# Replacements in a minibinder against a Halorubrum ArsR family transcriptional regulator

Target: MSINNTPETRAFLSVLEAMDGPATMADIRKRTSLNEDKRHYQFKKLEKAGIINVEYKEWGGTSTAPMKEAQLTESGEELLESGFLDEETSEFERANVDIVELAEEVRTYNEFLKNSVYEDVKTLTKRVADLEEQITK

Starting binder, 70 residues: SNEELREEVEEKLAEIQELIEEGEKLRAVRTMREVLEILLILLESGEPEQQEFAQYAFREVAELVDQVAQ

The site lay mainly along a helical stretch of the target, from L113 to T136. Binder helices 2 and 3 covered its hydrophobic side chains, including V117, V121, L124, V128 and L131, while salt bridges reached target E36, R127 and E132. The starting binder served as the first running best.

All structures here were modeled, so every effect on binding is a prediction rather than a measurement.

## L26M+R33V+Q51W+V65E

In this model, L26M+R33V+Q51W+V65E appeared to leave the binder worse at binding the target. No reliable pose emerged. All four original residues had touched the target, with binder V65 resting against target R127. Glutamate could in principle pair with that arginine, but any such benefit failed to carry this combination.

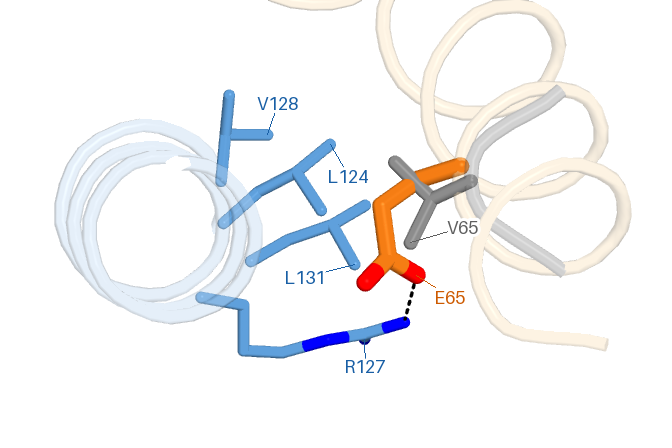
V65E beside target L124, R127, V128 and L131, with the old side chain gray, the new one orange and target residues blue. Here and below, any dashes link polar atoms that lie close in one sampled model; some don't hold up in repeat predictions, and the text doesn't count them.

## E44D

Scoring E44D suggested essentially unchanged binding to the target. Binder E44, on helix 2, had no persistent partner, and the shorter aspartate only grazed target Y118. Keeping the charge at a peripheral position probably disturbed little, and the replacement was not retained.

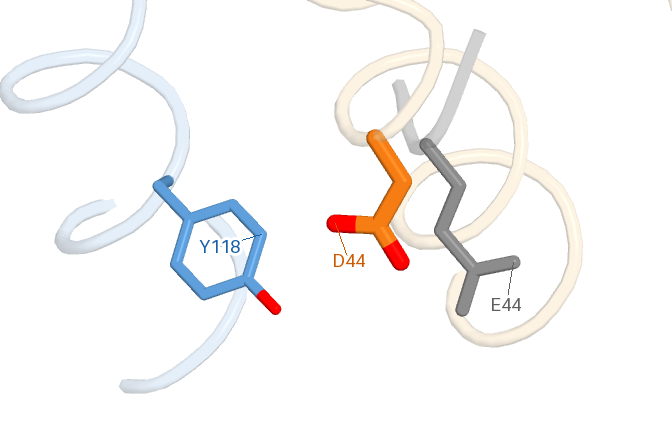
E44D beside target Y118.

## L26Q+V65P+A69L

Mutant L26Q+V65P+A69L behaved as a compromised binder in the prediction. Its placement was uncertain. Binder L26 had lain against target E132, I135 and T136, where glutamine would offer less hydrophobic surface. Proline at 65 may also have distorted helix 3.

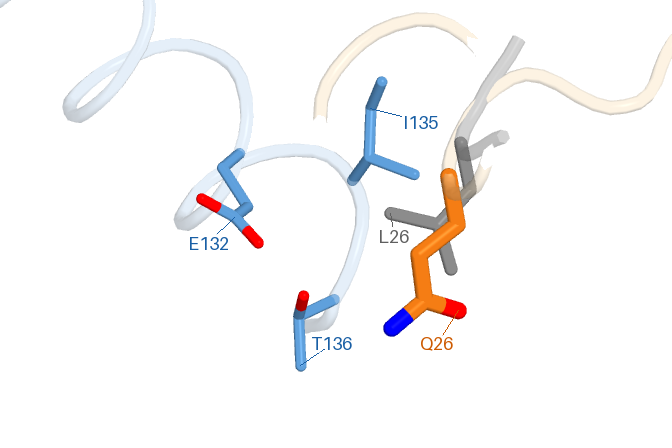
L26Q with target E132, I135 and T136.

## L39V+A54F+Q55K+V65D

In the model, L39V+A54F+Q55K+V65D appeared to weaken binding. Without a dependable complex, only the old contacts offered clues: binder L39 had touched target V121, binder Q55 had hydrogen-bonded to target D37, and binder V65 had met target R127. Reduced nonpolar packing at 39 and 65 was one plausible cost.

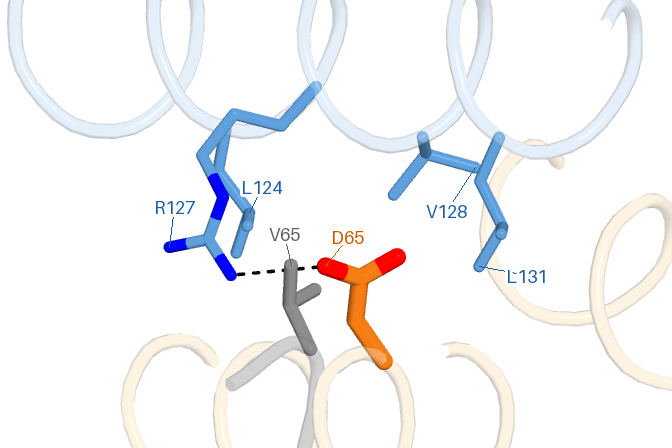
V65D with target L124, R127, V128 and L131.

## E49A

Scoring E49A suggested binding much like that of the running best, which stayed in place. Neither side chain at this helix 3 position engaged the target consistently. The hydrogen bond from binder Q55 to target D37 disappeared, implying that it was dispensable in this background.

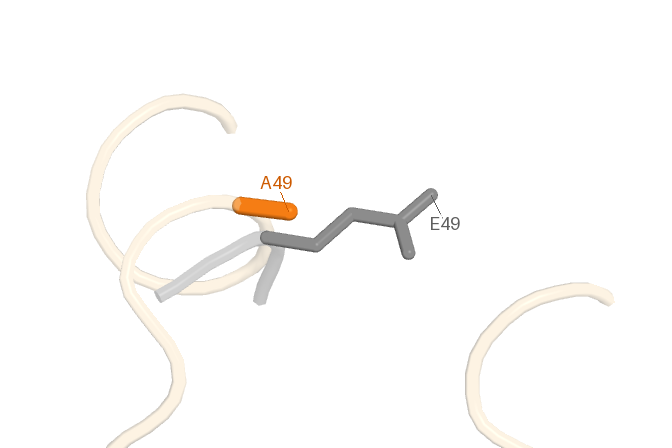
E49A, with no target residue near enough to draw.

## L36V+L39A+A62K+D66F

Mutant L36V+L39A+A62K+D66F was predicted to be a poorer binder. It could not be positioned with confidence. Binder L36 had spanned target V121, L124, T125 and V128, so shrinking it along with binder L39 probably thinned the central packing. Phenylalanine at 66 also could not reproduce aspartate's salt bridge to target R127 or hydrogen bond to target S63.

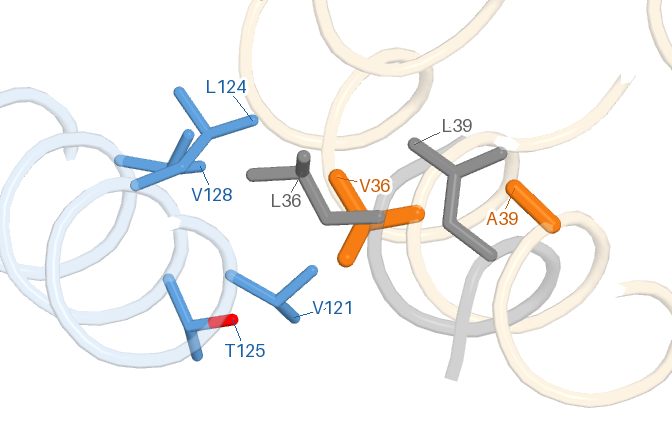
L36V+L39A with target V121, L124, T125 and V128.

## K25L+R33N+L43F

As modeled, K25L+R33N+L43F left the binder worse at binding the target. On helix 2, binder K25 had skimmed target I135, binder R33 had leaned on target V128, and binder L43 had sat against target V117 and Y118. Phenylalanine may have crowded that last spot, but there was no trustworthy pose to check.

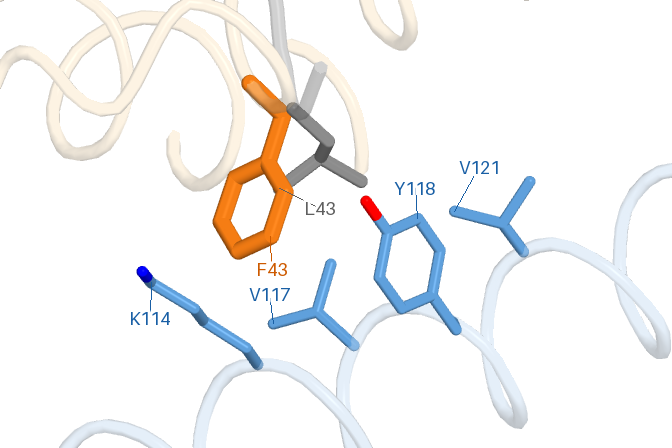
L43F with target K114, V117, Y118 and V121.

## E34T+F58A+A69Q

Scoring E34T+F58A+A69Q suggested better binding, and this mutant became the running best. On helix 3, binder A69 had scarcely reached target R127, whereas glutamine hydrogen-bonded to it and packed against target L131. Binder F58 had covered target D120, V121 and L124; alanine only brushed the latter two. Position 34 stayed off the interface, and binder Q55 lost its bond to target D37.

Glutamine's longer reach may have helped, as may removing a bulky ring between the helices. The replacements were not tested separately.

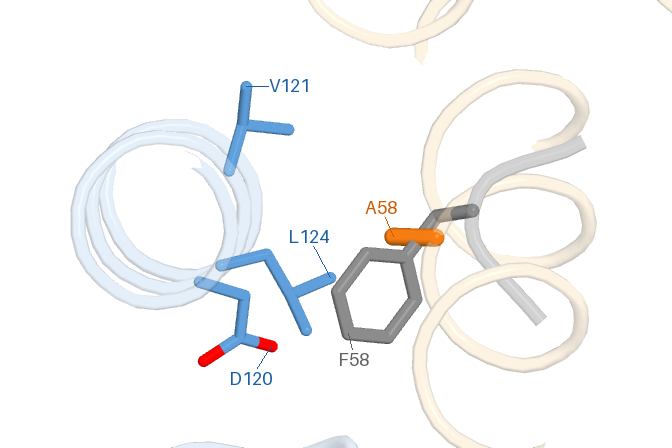
F58A with target D120, V121 and L124.

## Q51V

Mutant Q51V behaved as an improved binder in the model and was carried forward. Early in helix 3, glutamine had contacted target K114 in the running best; valine met both target L113 and K114. This single replacement earned the credit, probably because a compact hydrophobic group suited the leucine and the aliphatic stem of the lysine.

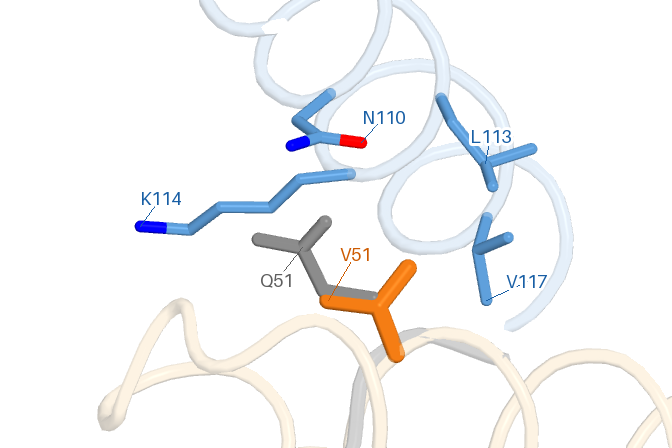
Q51V with target N110, L113, K114 and V117.

## R33I+V51Q+A58F+Q69L

In this model, R33I+V51Q+A58F+Q69L appeared to leave the binder far worse at binding. No convincing complex formed. The mutant reversed the accepted replacements at 51 and 58. It also removed the groups behind binder R33's salt bridge to target E132 and binder Q69's hydrogen bond to target R127, so several losses may have compounded.

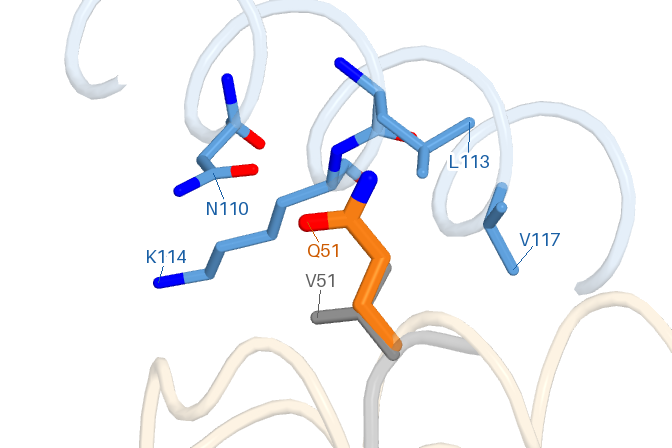
V51Q, with the mutant laid onto the earlier design's pose, near target N110, L113, K114 and V117.

## L26K+V29I+L40D

Scoring L26K+V29I+L40D suggested poorer binding to the target. Lysine at 26 kept target I135 but lost E132 and T136, while isoleucine at 29 traded target V128 for I135. Binder L40 had packed against target Y118 and V121; aspartate hardly reached V121, and its charge likely suited that nonpolar patch poorly. Binder R30 also lost its salt bridge to target E132, and target V121 exchanged contact with binder L36 for binder L43.

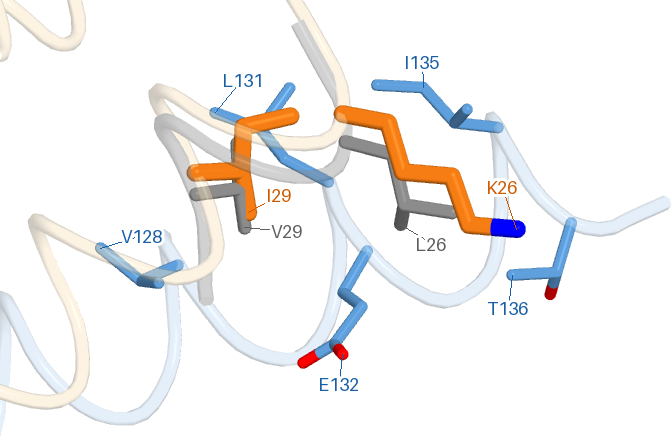
L26K+V29I with target V128, L131, E132, I135 and T136.

## A62L

Mutant A62L came out as a weaker predicted binder. Both alanine and leucine at this helix 3 position rested on target L124, so the contacts did not explain the decline. Limited room for a larger side chain was one possibility.

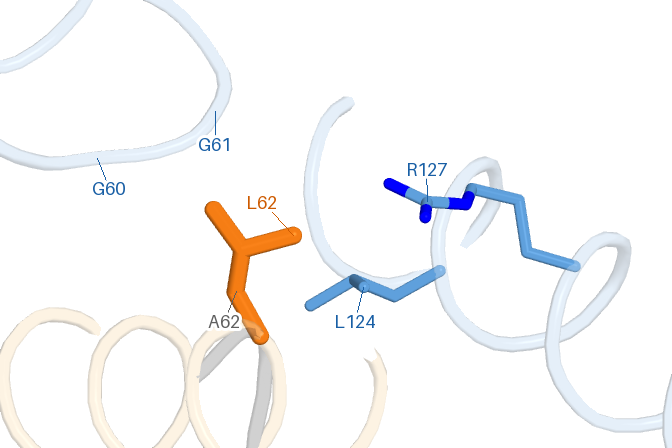
A62L, with the old binder laid onto the new pose, near target G60, G61, L124 and R127.

## L36A+V51F+A58L+A62K

In the model, L36A+V51F+A58L+A62K appeared to impair binding. Alanine at 36 reduced leucine's broad packing to glancing contact with target V121 and T125, and binder L39 lost target V121. Lysine at 62 only skirted target D120 and L124. Phenylalanine at 51 kept valine's partners, leucine at 58 covered target D120, V121 and L124, and binder Q55 regained its bond to target D37. Those additions apparently could not offset the weakened packing around binder position 36.

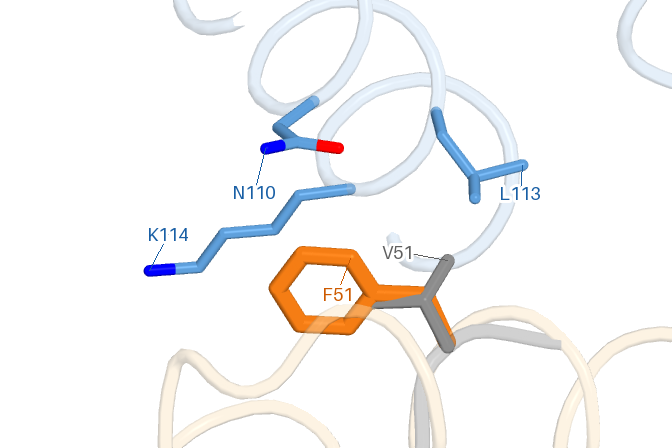
V51F, with the old binder laid onto the new pose, near target N110, L113 and K114.

## L26A+E44Q+P48Q+A58P

Scoring L26A+E44Q+P48Q+A58P suggested much poorer binding. The bound arrangement was unresolved. Proline at 58 could have disrupted the middle of helix 3, and alanine at 26 would offer less to target I135 and T136. Binder P48, which had touched target N110, was replaced as well, so no single cause could be assigned.

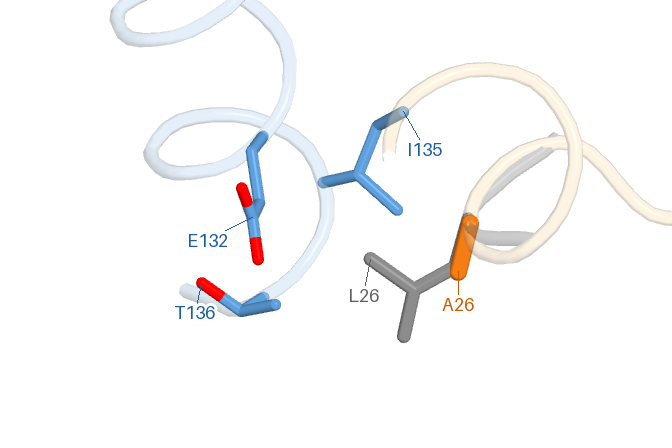
L26A, with the mutant laid onto the earlier design's pose, near target E132, I135 and T136.

## D66E

Mutant D66E behaved in the prediction as roughly equivalent to the running best and was not adopted. Either acid formed the salt bridge from helix 3 to target R127, although binder V65 lost contact with that arginine in the mutant. The charge pair seemed to tolerate the extra methylene.

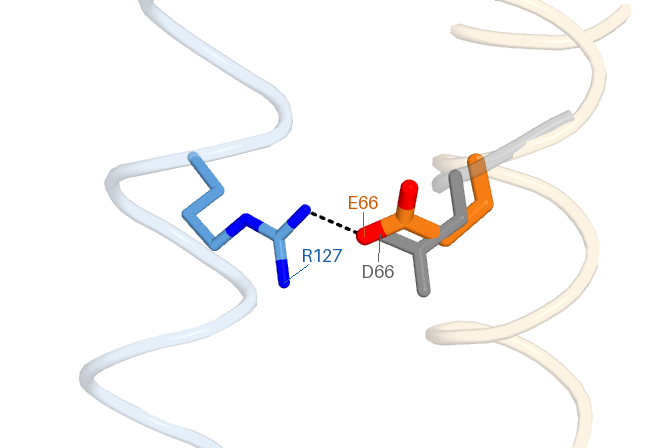
D66E beside target R127.

## E44D+E52N+Q55N+D66E

In this model, E44D+E52N+Q55N+D66E appeared to leave the binder better at binding the target, making it the running best. Asparagine at 55 kept glutamine's contact with target V117 and restored the hydrogen bond to target D37, while binder R59 gained salt bridges to target E36 and D37. Asparagine at 52 newly grazed target L113, and position 44 lost its faint contact with target K114. Binder E66 held target R127, which binder V65 again released.

E44D and D66E had each been about neutral alone, in earlier comparisons. That pointed toward the asparagines and the polar network around them, without isolating either.

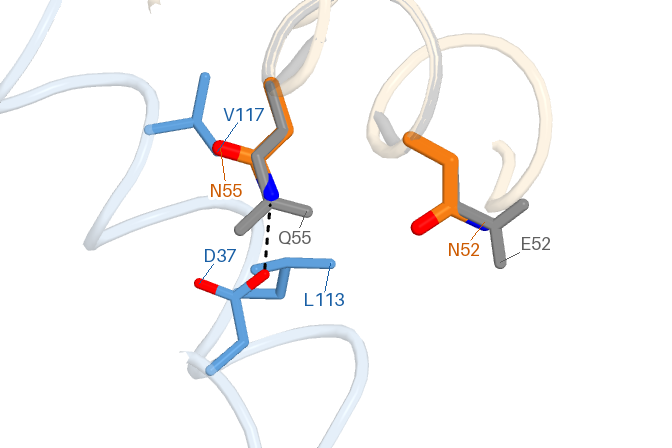
E52N+Q55N, with the old binder laid onto the new pose, near target D37, L113 and V117.

## L26V+N55T+E66Q

Scoring L26V+N55T+E66Q suggested poorer binding to the target. Valine at 26 still met target I135 and T136, but threonine at 55 lost the bond to target D37. Neutral glutamine at 66 gave up the salt bridge to target R127, and binder Q69's hydrogen bond there vanished too. Binder V61 also left target L124. These mostly polar losses probably outweighed new packing by binder V29, R30 and R33.

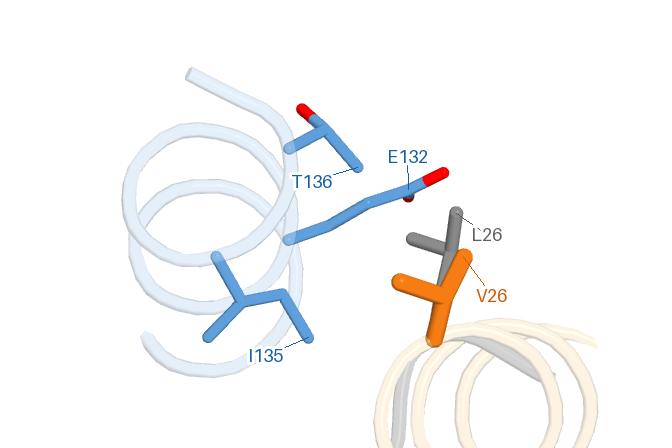
L26V with target E132, I135 and T136.

## Final design: E34T+E44D+Q51V+E52N+Q55N+F58A+D66E+A69Q

The overall best combined E34T+F58A+A69Q, Q51V and E44D+E52N+Q55N+D66E. It was predicted to bind far better than the starting binder, with a confidently modeled interface.

Final binder: SNEELREEVEEKLAEIQELIEEGEKLRAVRTMRTVLEILLILLDSGEPEQVNFANYAAREVAELVEQVQQ

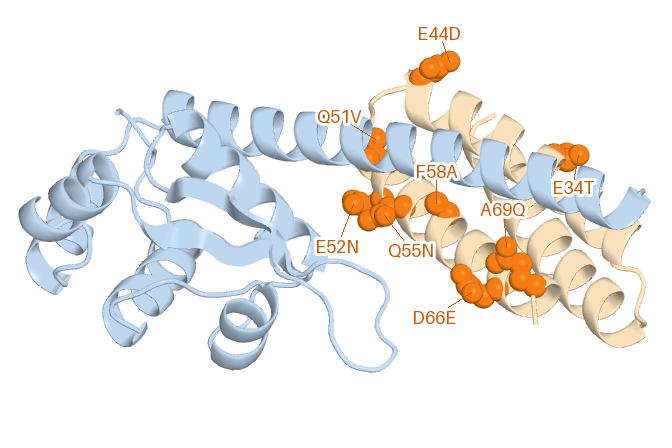
The whole final complex, with the target pale blue, the binder pale orange and side chains that differ from the start as orange spheres.

## What the predictions favored

The predictions favored a hydrophobic face running along the target helix. On binder helix 2, L36, L39, L40 and L43 covered the target from V117 to V128, with M32, V29 and L26 continuing toward target T136. Helix 3 added V61, V65 and V68 against target L124 and L131. Valine was preferred over glutamine at binder 51, beside target L113 and K114, and alanine over leucine at binder 62. Alanine at 58 had support only in combination.

The favored polar contacts lay in two patches: binder N55 and R59 facing the acidic target pair E36 and D37, and binder Q69 plus either acid at 66 facing target R127. Binder R30 and R33 also paired with target E132.

Replacements to avoid, judging mostly from combined mutants, were shrinking binder L36 and L39, putting charge at 40, 62 or 65, neutralizing 66, and introducing proline within helix 3.